Fitting a minibinder to a DNA polymerase III epsilon family exonuclease

This site poses a problem of mixed chemistry. Aromatic and aliphatic side chains lie among acidic and basic ones, so a binder must cover greasy surface without stranding the charges beside it. The target is a DNA polymerase III subunit epsilon family exonuclease, and the binder has 63 residues in four helices.

Target sequence: MTQKPIFHKEFFAKMHTFKELEFVDVEDLSMLKLLGLPITKYNNYAFTLETLNMPITQGKFCIVDIEANGSKPTLHQIIEIGAVMIENGKEVAEFSSLAKTDVLPDSIEQLTGISLAELQTAPSLSSVLEAFRLFIKDAVFVAHNVNFDYYFISYSLEQAGFGPLLNRRLDTIDLAKKCIEAPKYGLGALTEYLGIGFENHHRALCDAKATAQVFFKALEKLPQEVQSVEQLIAFTKPHNQKKKKKEKPVKPTDTSL

Starting binder: MTIEEAKERVEEIVENSSNPEDEMLDLIIEFKDDPEAREYLEREYRLRFGWADYNLALKDDLD

Here is the predicted structure of the unmutated complex.
Amino acid sequence: MTQKPIFHKEFFAKMHTFKELEFVDVEDLSMLKLLGLPITKYNNYAFTLETLNMPITQGKFCIVDIEANGSKPTLHQIIEIGAVMIENGKEVAEFSSLAKTDVLPDSIEQLTGISLAELQTAPSLSSVLEAFRLFIKDAVFVAHNVNFDYYFISYSLEQAGFGPLLNRRLDTIDLAKKCIEAPKYGLGALTEYLGIGFENHHRALCDAKATAQVFFKALEKLPQEVQSVEQLIAFTKPHNQKKKKKEKPVKPTDTSL
Amino acid sequence: MTIEEAKERVEEIVENSSNPEDEMLDLIIEFKDDPEAREYLEREYRLRFGWADYNLALKDDLD
Repeated sequence: MTQKPIFHKEFFAKMHTFKELEFVDVEDLSMLKLLGLPITKYNNYAFTLETLNMPITQGKFCIVDIEANGSKPTLHQIIEIGAVMIENGKEVAEFSSLAKTDVLPDSIEQLTGISLAELQTAPSLSSVLEAFRLFIKDAVFVAHNVNFDYYFISYSLEQAGFGPLLNRRLDTIDLAKKCIEAPKYGLGALTEYLGIGFENHHRALCDAKATAQVFFKALEKLPQEVQSVEQLIAFTKPHNQKKKKKEKPVKPTDTSL
Repeated sequence: MTIEEAKERVEEIVENSSNPEDEMLDLIIEFKDDPEAREYLEREYRLRFGWADYNLALKDDLD
């Protein structure tokens, strides 16, 4: 997918159709940037994404990991958010917070080492989410299995009465699969294979830091033609390779569906 | 019962698909003539996968 400048009128017409933004002033670009969209002026008549021509070395990447008391945001809750902000190729800030909850399965307490008592005295989920939004701003949302963390946070933001995430996204599993030959791509196995030190596994900030190291290792292996932030995002996306990658001996019939 | 069917299909896709993003786009196209289901699916897509990839796919297929 290729991002292109969009005329102001077309952009606002689209933004006004999104129900999740009905209480947002979508004509206020600073509000859209706070929700995570790296929107900027292209000229007097069109907008573009800042990330379109931004060199990867100047990119803003927020490496995020969450812990939750279950796997489904419609049934369960975030209990911890950890993140590191990468700017100009280096860590410039960290975010770490527990989120108050009354429900913690024993298996998750054993896995994370987080106690129910700690969670009962933590800041409210609403205030943690608000602080996280102010931390990430319009940076690229990066995670190991990004669909999980992104959806969990974005759903939780909406349930708390905030706008959803509009950030660009990048999955370090997908990036690693394209850049690093490894037997397995789960964070624990991959970091062990790469010789990356990994302390306090299953704690959000520590997992985010380990993910950042995987991210940096993969960036060392990028093809030369991948130069901009949007090119990096496009490079990591799965795409249908059945039709364009190789000629294979397949049945020649192309019947209608 | 189409919105309830759409919700069930979303759960199946996100739990079982190796390419949930593309399958969600196909699902939106499948339900294009049911405004309530389509609106639900489009919002689910944006919530789960972000909005920028959504604009290119849906504009071409729905016009």

All structures and outcomes here are computed from predicted interfaces, not measured. Each mutant is built on, and compared with, the best design so far, called the baseline. Mutations are always in the binder.

What do R48V in helix 3 and W51Y in helix 4 do together?

Prediction: The modelled interaction gets weaker. V48 still lies against target Y151 but cannot hydrogen bond to it as arginine does. Y51 gains a hydrogen bond to target E20 while leaving target F11, M15 and L37. The binder shifts, and either loss could matter.

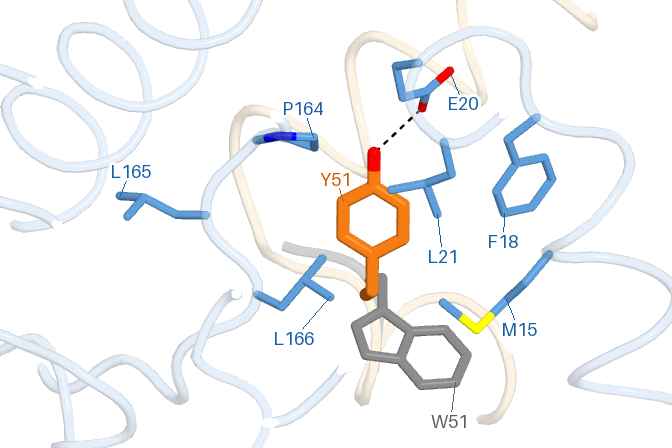
W51Y near target M15, F18, E20 and L166, with the old side chain gray, the new one orange and target residues blue. The close-ups each come from a single predicted structure, whose polar contacts are dashed; the text goes by what most predictions agree on, which may be fewer bonds.

How does R48Y fare with D53T in helix 4?

Prediction: This is a far poorer predicted binder, with no reliable placement. In the baseline, R48 hydrogen bonds to target Y151 and D53 forms a salt bridge with target K237, which neutral threonine cannot do.

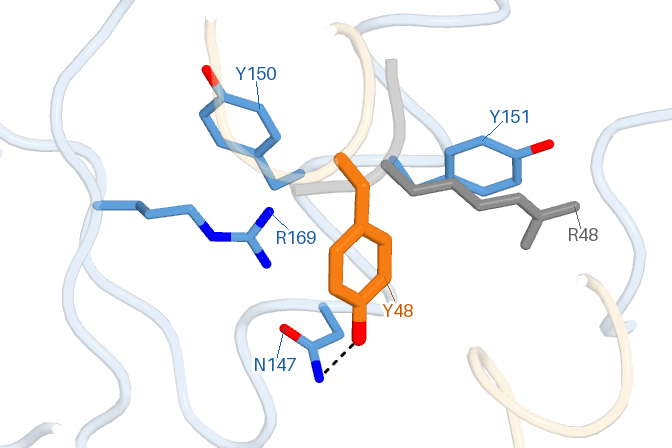
R48Y with target N147, Y150, Y151 and R169.

And if R48Y is paired with K59A in helix 4?

Prediction: The modelled interaction becomes much weaker. Y48 rests against target Y151 but lacks arginine's hydrogen bond to it and the backbone bond to target R169. A59 gives up a salt bridge with target E10, and the binder moves, breaking others with target K19 and K237.

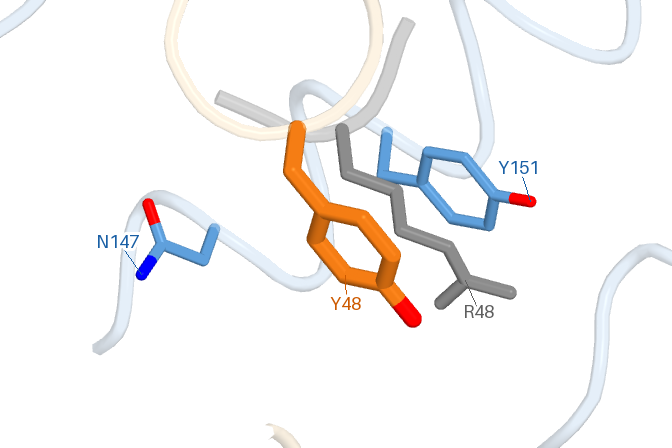
R48Y beside target N147 and Y151.

What comes of R48I, F49V, A52M and L56M, across helices 3 and 4?

Prediction: Computed binding is far weaker, and the binder's position is uncertain. Valine may cover target N147 and R169 less well than the F49 ring, and methionine may crowd target R168, where A52 fits. Neither idea is tested alone.

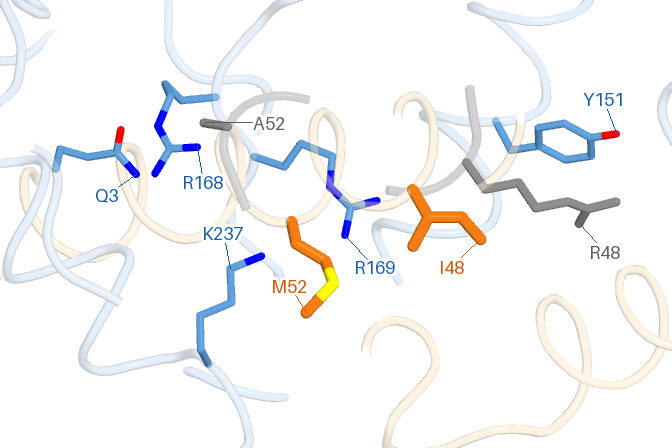
R48I and A52M laid onto the baseline pose, near target Y151, R168 and R169.

What about E21D in helix 2, with F49L and A52L?

Prediction: A much poorer predicted binder results, without a dependable pose. Aspartate keeps the charge of E21 but has less reach toward target K237. Again the ring at 49 disappears while position 52 grows, so their effects remain entangled.

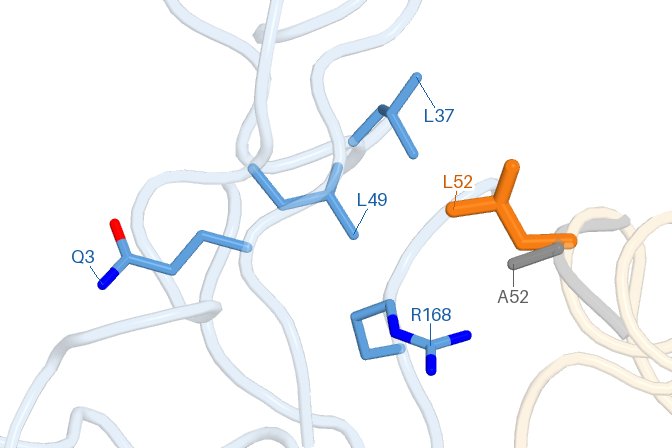
A52L with target Q3, L37, L49 and R168.

How do R43K and F49N in helix 3 combine with D53T?

Prediction: The modelled interaction weakens greatly, and no clear arrangement emerges. Lysine could in principle keep the salt bridge from R43 to target E158. However, N49 offers little nonpolar surface, and T53 has no charge for target K237.

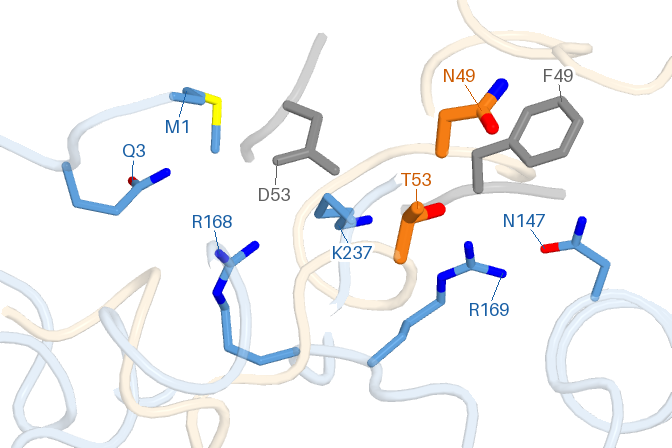
D53T and F49N laid onto the baseline pose, near target N147, R169 and K237.

What follows from N19D in a loop, I29D in helix 2 and L58I in helix 4?

Prediction: The modelled interaction gets stronger, and this mutant becomes the baseline. D19 now meets target P238, while positions 29 and 58 make no lasting contact. The binder shifts, bringing its L47 to target P164 and its W51 to target L21. The gain may come from this repositioning, but no single mutation can be credited.

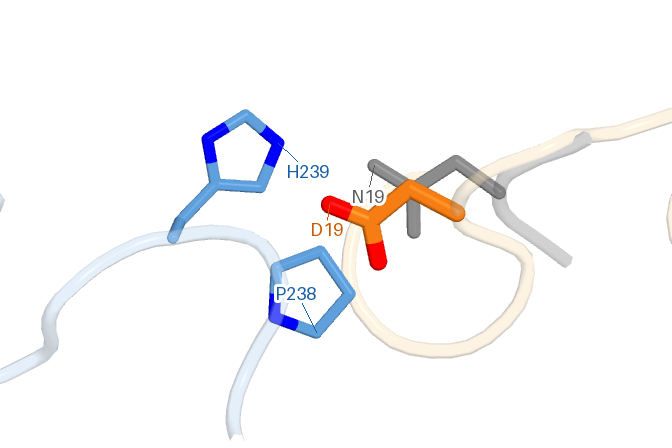
N19D beside target P238 and H239.

How does the binder take E21Q, E44L and N55R, in helices 2, 3 and 4?

Prediction: Its computed binding weakens sharply, and its placement becomes unreliable. Glutamine cannot keep the salt bridges from E21 to target R169 and K237, nor leucine the hydrogen bond from E44 to target Y151. R55 would also bring a charge to target F7 and F11.

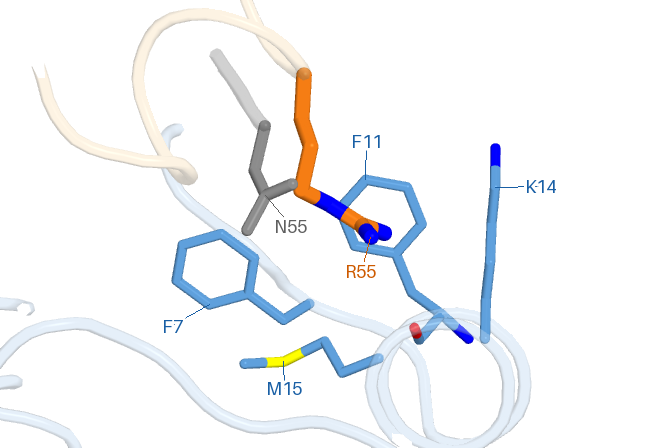
N55R laid onto the baseline pose, near target F7, F11, K14 and M15.

What happens with the loop mutations D19N and K32G, plus R48Y and W51F?

Prediction: This is a poorer predicted binder. N19 stays against target P238, and G32 loses only a glancing contact. F51 trades target E20 and L21 for F11 and L37. Y48 keeps the backbone bond to target R169 but lacks the hydrogen bond to target Y151, a plausible cost.

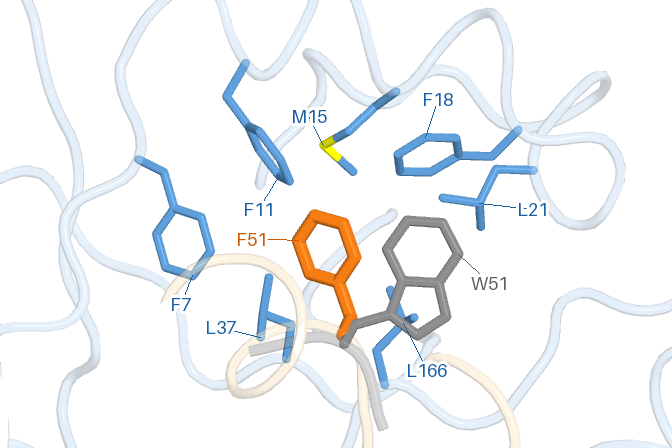
W51F among target F11, M15, F18, L37 and L166.

Where do D19N, L25T in helix 2, and N55L and L56E in helix 4 lead?

Prediction: They give a weaker modelled interaction. L55 lies against target F11 and M15, a reasonable setting for leucine, but charged E56 leaves target P5 and only grazes the target's N-terminus. As the binder shifts, N19 loosens from target P238 and binder L47 leaves target P164. T25 stays clear of the interface.

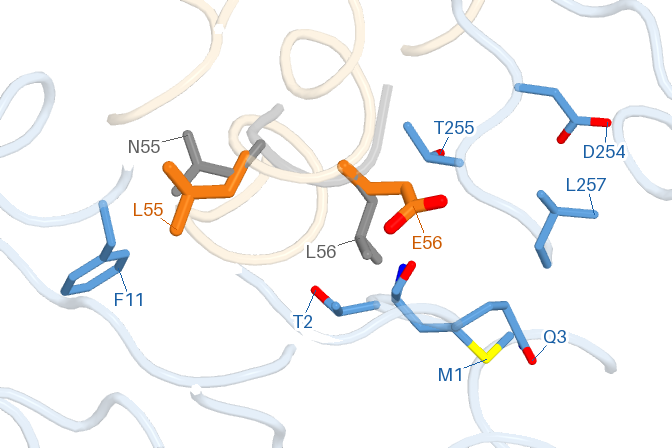
L56E and N55L with target M1, T2, Q3 and F11.

What do K59E and D61E do near the binder's C-terminus?

Prediction: Computed binding gets weaker. E59 loses lysine's faint contact with target Q3, K4 and I6, while E61 just brushes target M1 and Q3. Binder D19 slips off target P238 as the pose changes, but these small differences do not clearly explain the result.

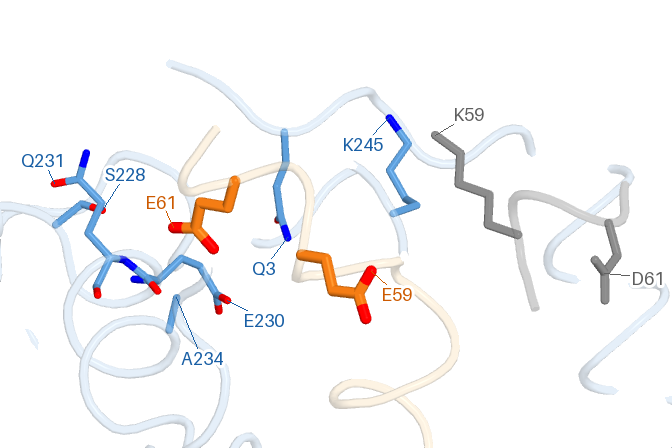
K59E and D61E, with the old binder laid onto the new pose, near target Q3, E230, Q231 and K245.

How does helix 3 respond to R43K, R48I and F49S?

Prediction: The mutant is a far poorer predicted binder and has no trustworthy pose. Isoleucine cannot reproduce the hydrogen bond from R48 to target Y151, and serine is much smaller than the ring covering target N147 and R169. Both may contribute.

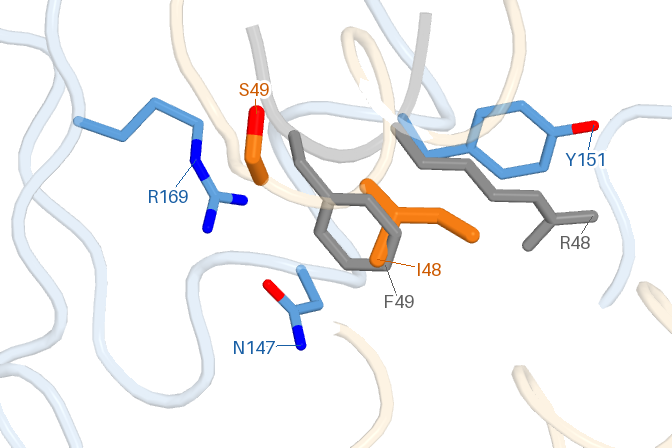
R48I and F49S laid onto the baseline pose, near target N147, Y151 and R169.

What is the effect of E21F with R43A?

Prediction: The modelled interaction is much weaker, and the pose is unresolved. Binder E21 pairs with target R169 and K237, and binder R43 with target E158. Neither replacement can form a salt bridge, which suggests that at least one of these charges matters.

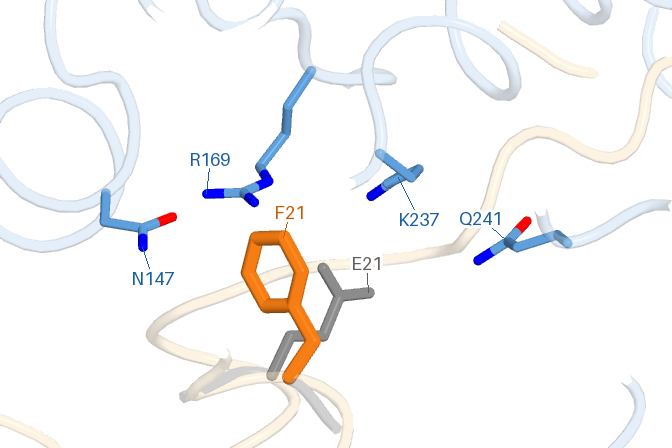
E21F laid onto the baseline pose, near target N147, R169 and K237.

How do W51I and N55L fare in helix 4?

Prediction: They make a better predicted binder, which becomes the baseline. I51 keeps tryptophan's contacts except target M15, which L55 now covers along with target F7 and F18. Leucine plausibly suits that greasy patch, although it also appears in an earlier, poorer mutant. In the shifted pose, binder D53 pairs with target R169 and binder L56 meets target R168, while binder R48 loses its backbone bond to target R169.

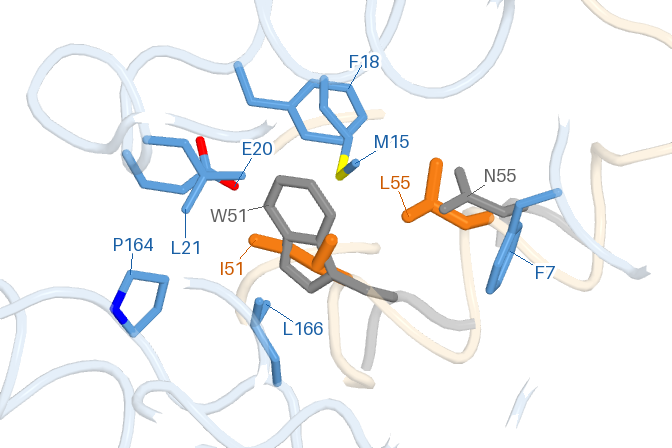
W51I and N55L among target F7, M15, F18, L21 and L166.

What results from D19N, E23D and D29A in helix 2 and the preceding loop, together with I51W?

Prediction: The modelled interaction grows stronger, so all four are carried forward. N19 adds a hydrogen bond to target N240. W51 reaches target P164 and makes a backbone hydrogen bond with target Y150, and binder L47 settles against target S154 and E158. D23 and A29 make no steady contact. Positions 19 and 51 are back to their starting residues, so their value probably depends on the pose and their neighbours.

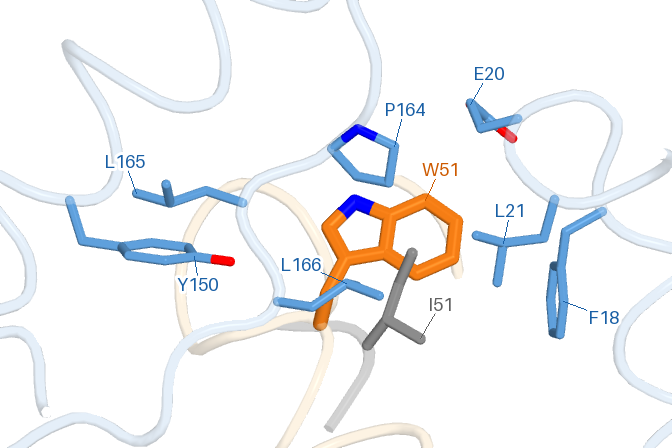
I51W with target F18, E20, L21, Y150, P164 and L166.

What about M1L at the N-terminus, E44K and R46L in helix 3, and L56V?

Prediction: Computed binding weakens greatly, so the baseline stands. L1 and K44 make no steady contact, and L46 still meets target F18, but the shorter V56 leaves target F7 and only skims R168. The binder shifts, its R43 switches from target E158 to E20, and its R38 comes near the like charge of target K14.

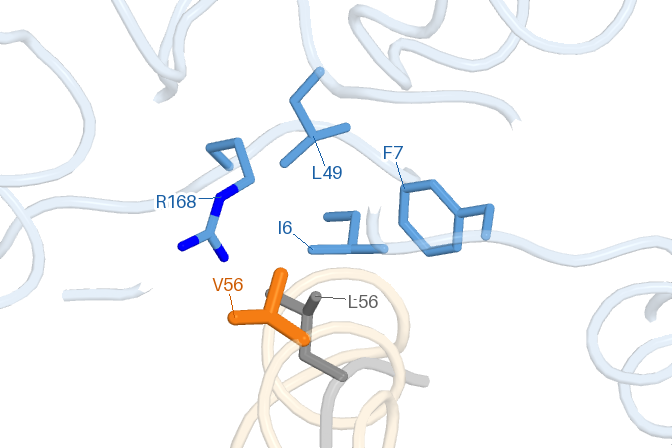
L56V with target I6, F7, L49 and R168.

The best design overall is the mutant made with D19N, E23D, D29A and I51W. It is a far better predicted binder than the start, with a confidently modelled interface, and its net mutations are E23D, I29A, N55L and L58I.

Final binder: MTIEEAKERVEEIVENSSNPEDDMLDLIAEFKDDPEAREYLEREYRLRFGWADYLLAIKDDLD

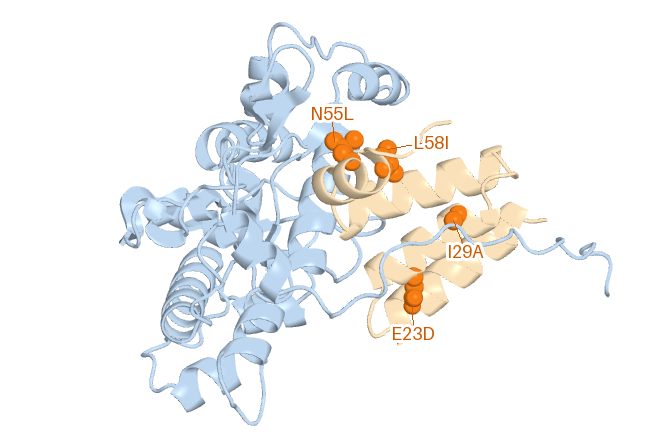
The final complex, with the target pale blue, the binder pale orange and side chains that differ from the start as orange spheres.

What does this target want? The predictions favor nonpolar cover from helices 3 and 4. Binder L47 lies along target Y151, S154 and Y155, and F49 covers target N147. Position 51 needs a sizeable hydrophobic side chain against target F18, L21 and L166, with tryptophan or isoleucine serving depending on context. Binder L55, L56 and I58 spread over the patch formed by target F7, F11, M15 and F18.

Around this core, the predictions favor matched polar groups: binder E21 for target R169, binder D53 for target R168, R169 and K237, binder R43 for target E158, and binder N19 for target N240. They also favor keeping R48 against target Y151, although its hydrogen bond is absent from the final model.

They disfavor removing those charges, replacing R48 or F49, enlarging A52, and shortening or charging L56. Since every mutant carries several mutations, these preferences are inferred from combinations rather than established for single residues.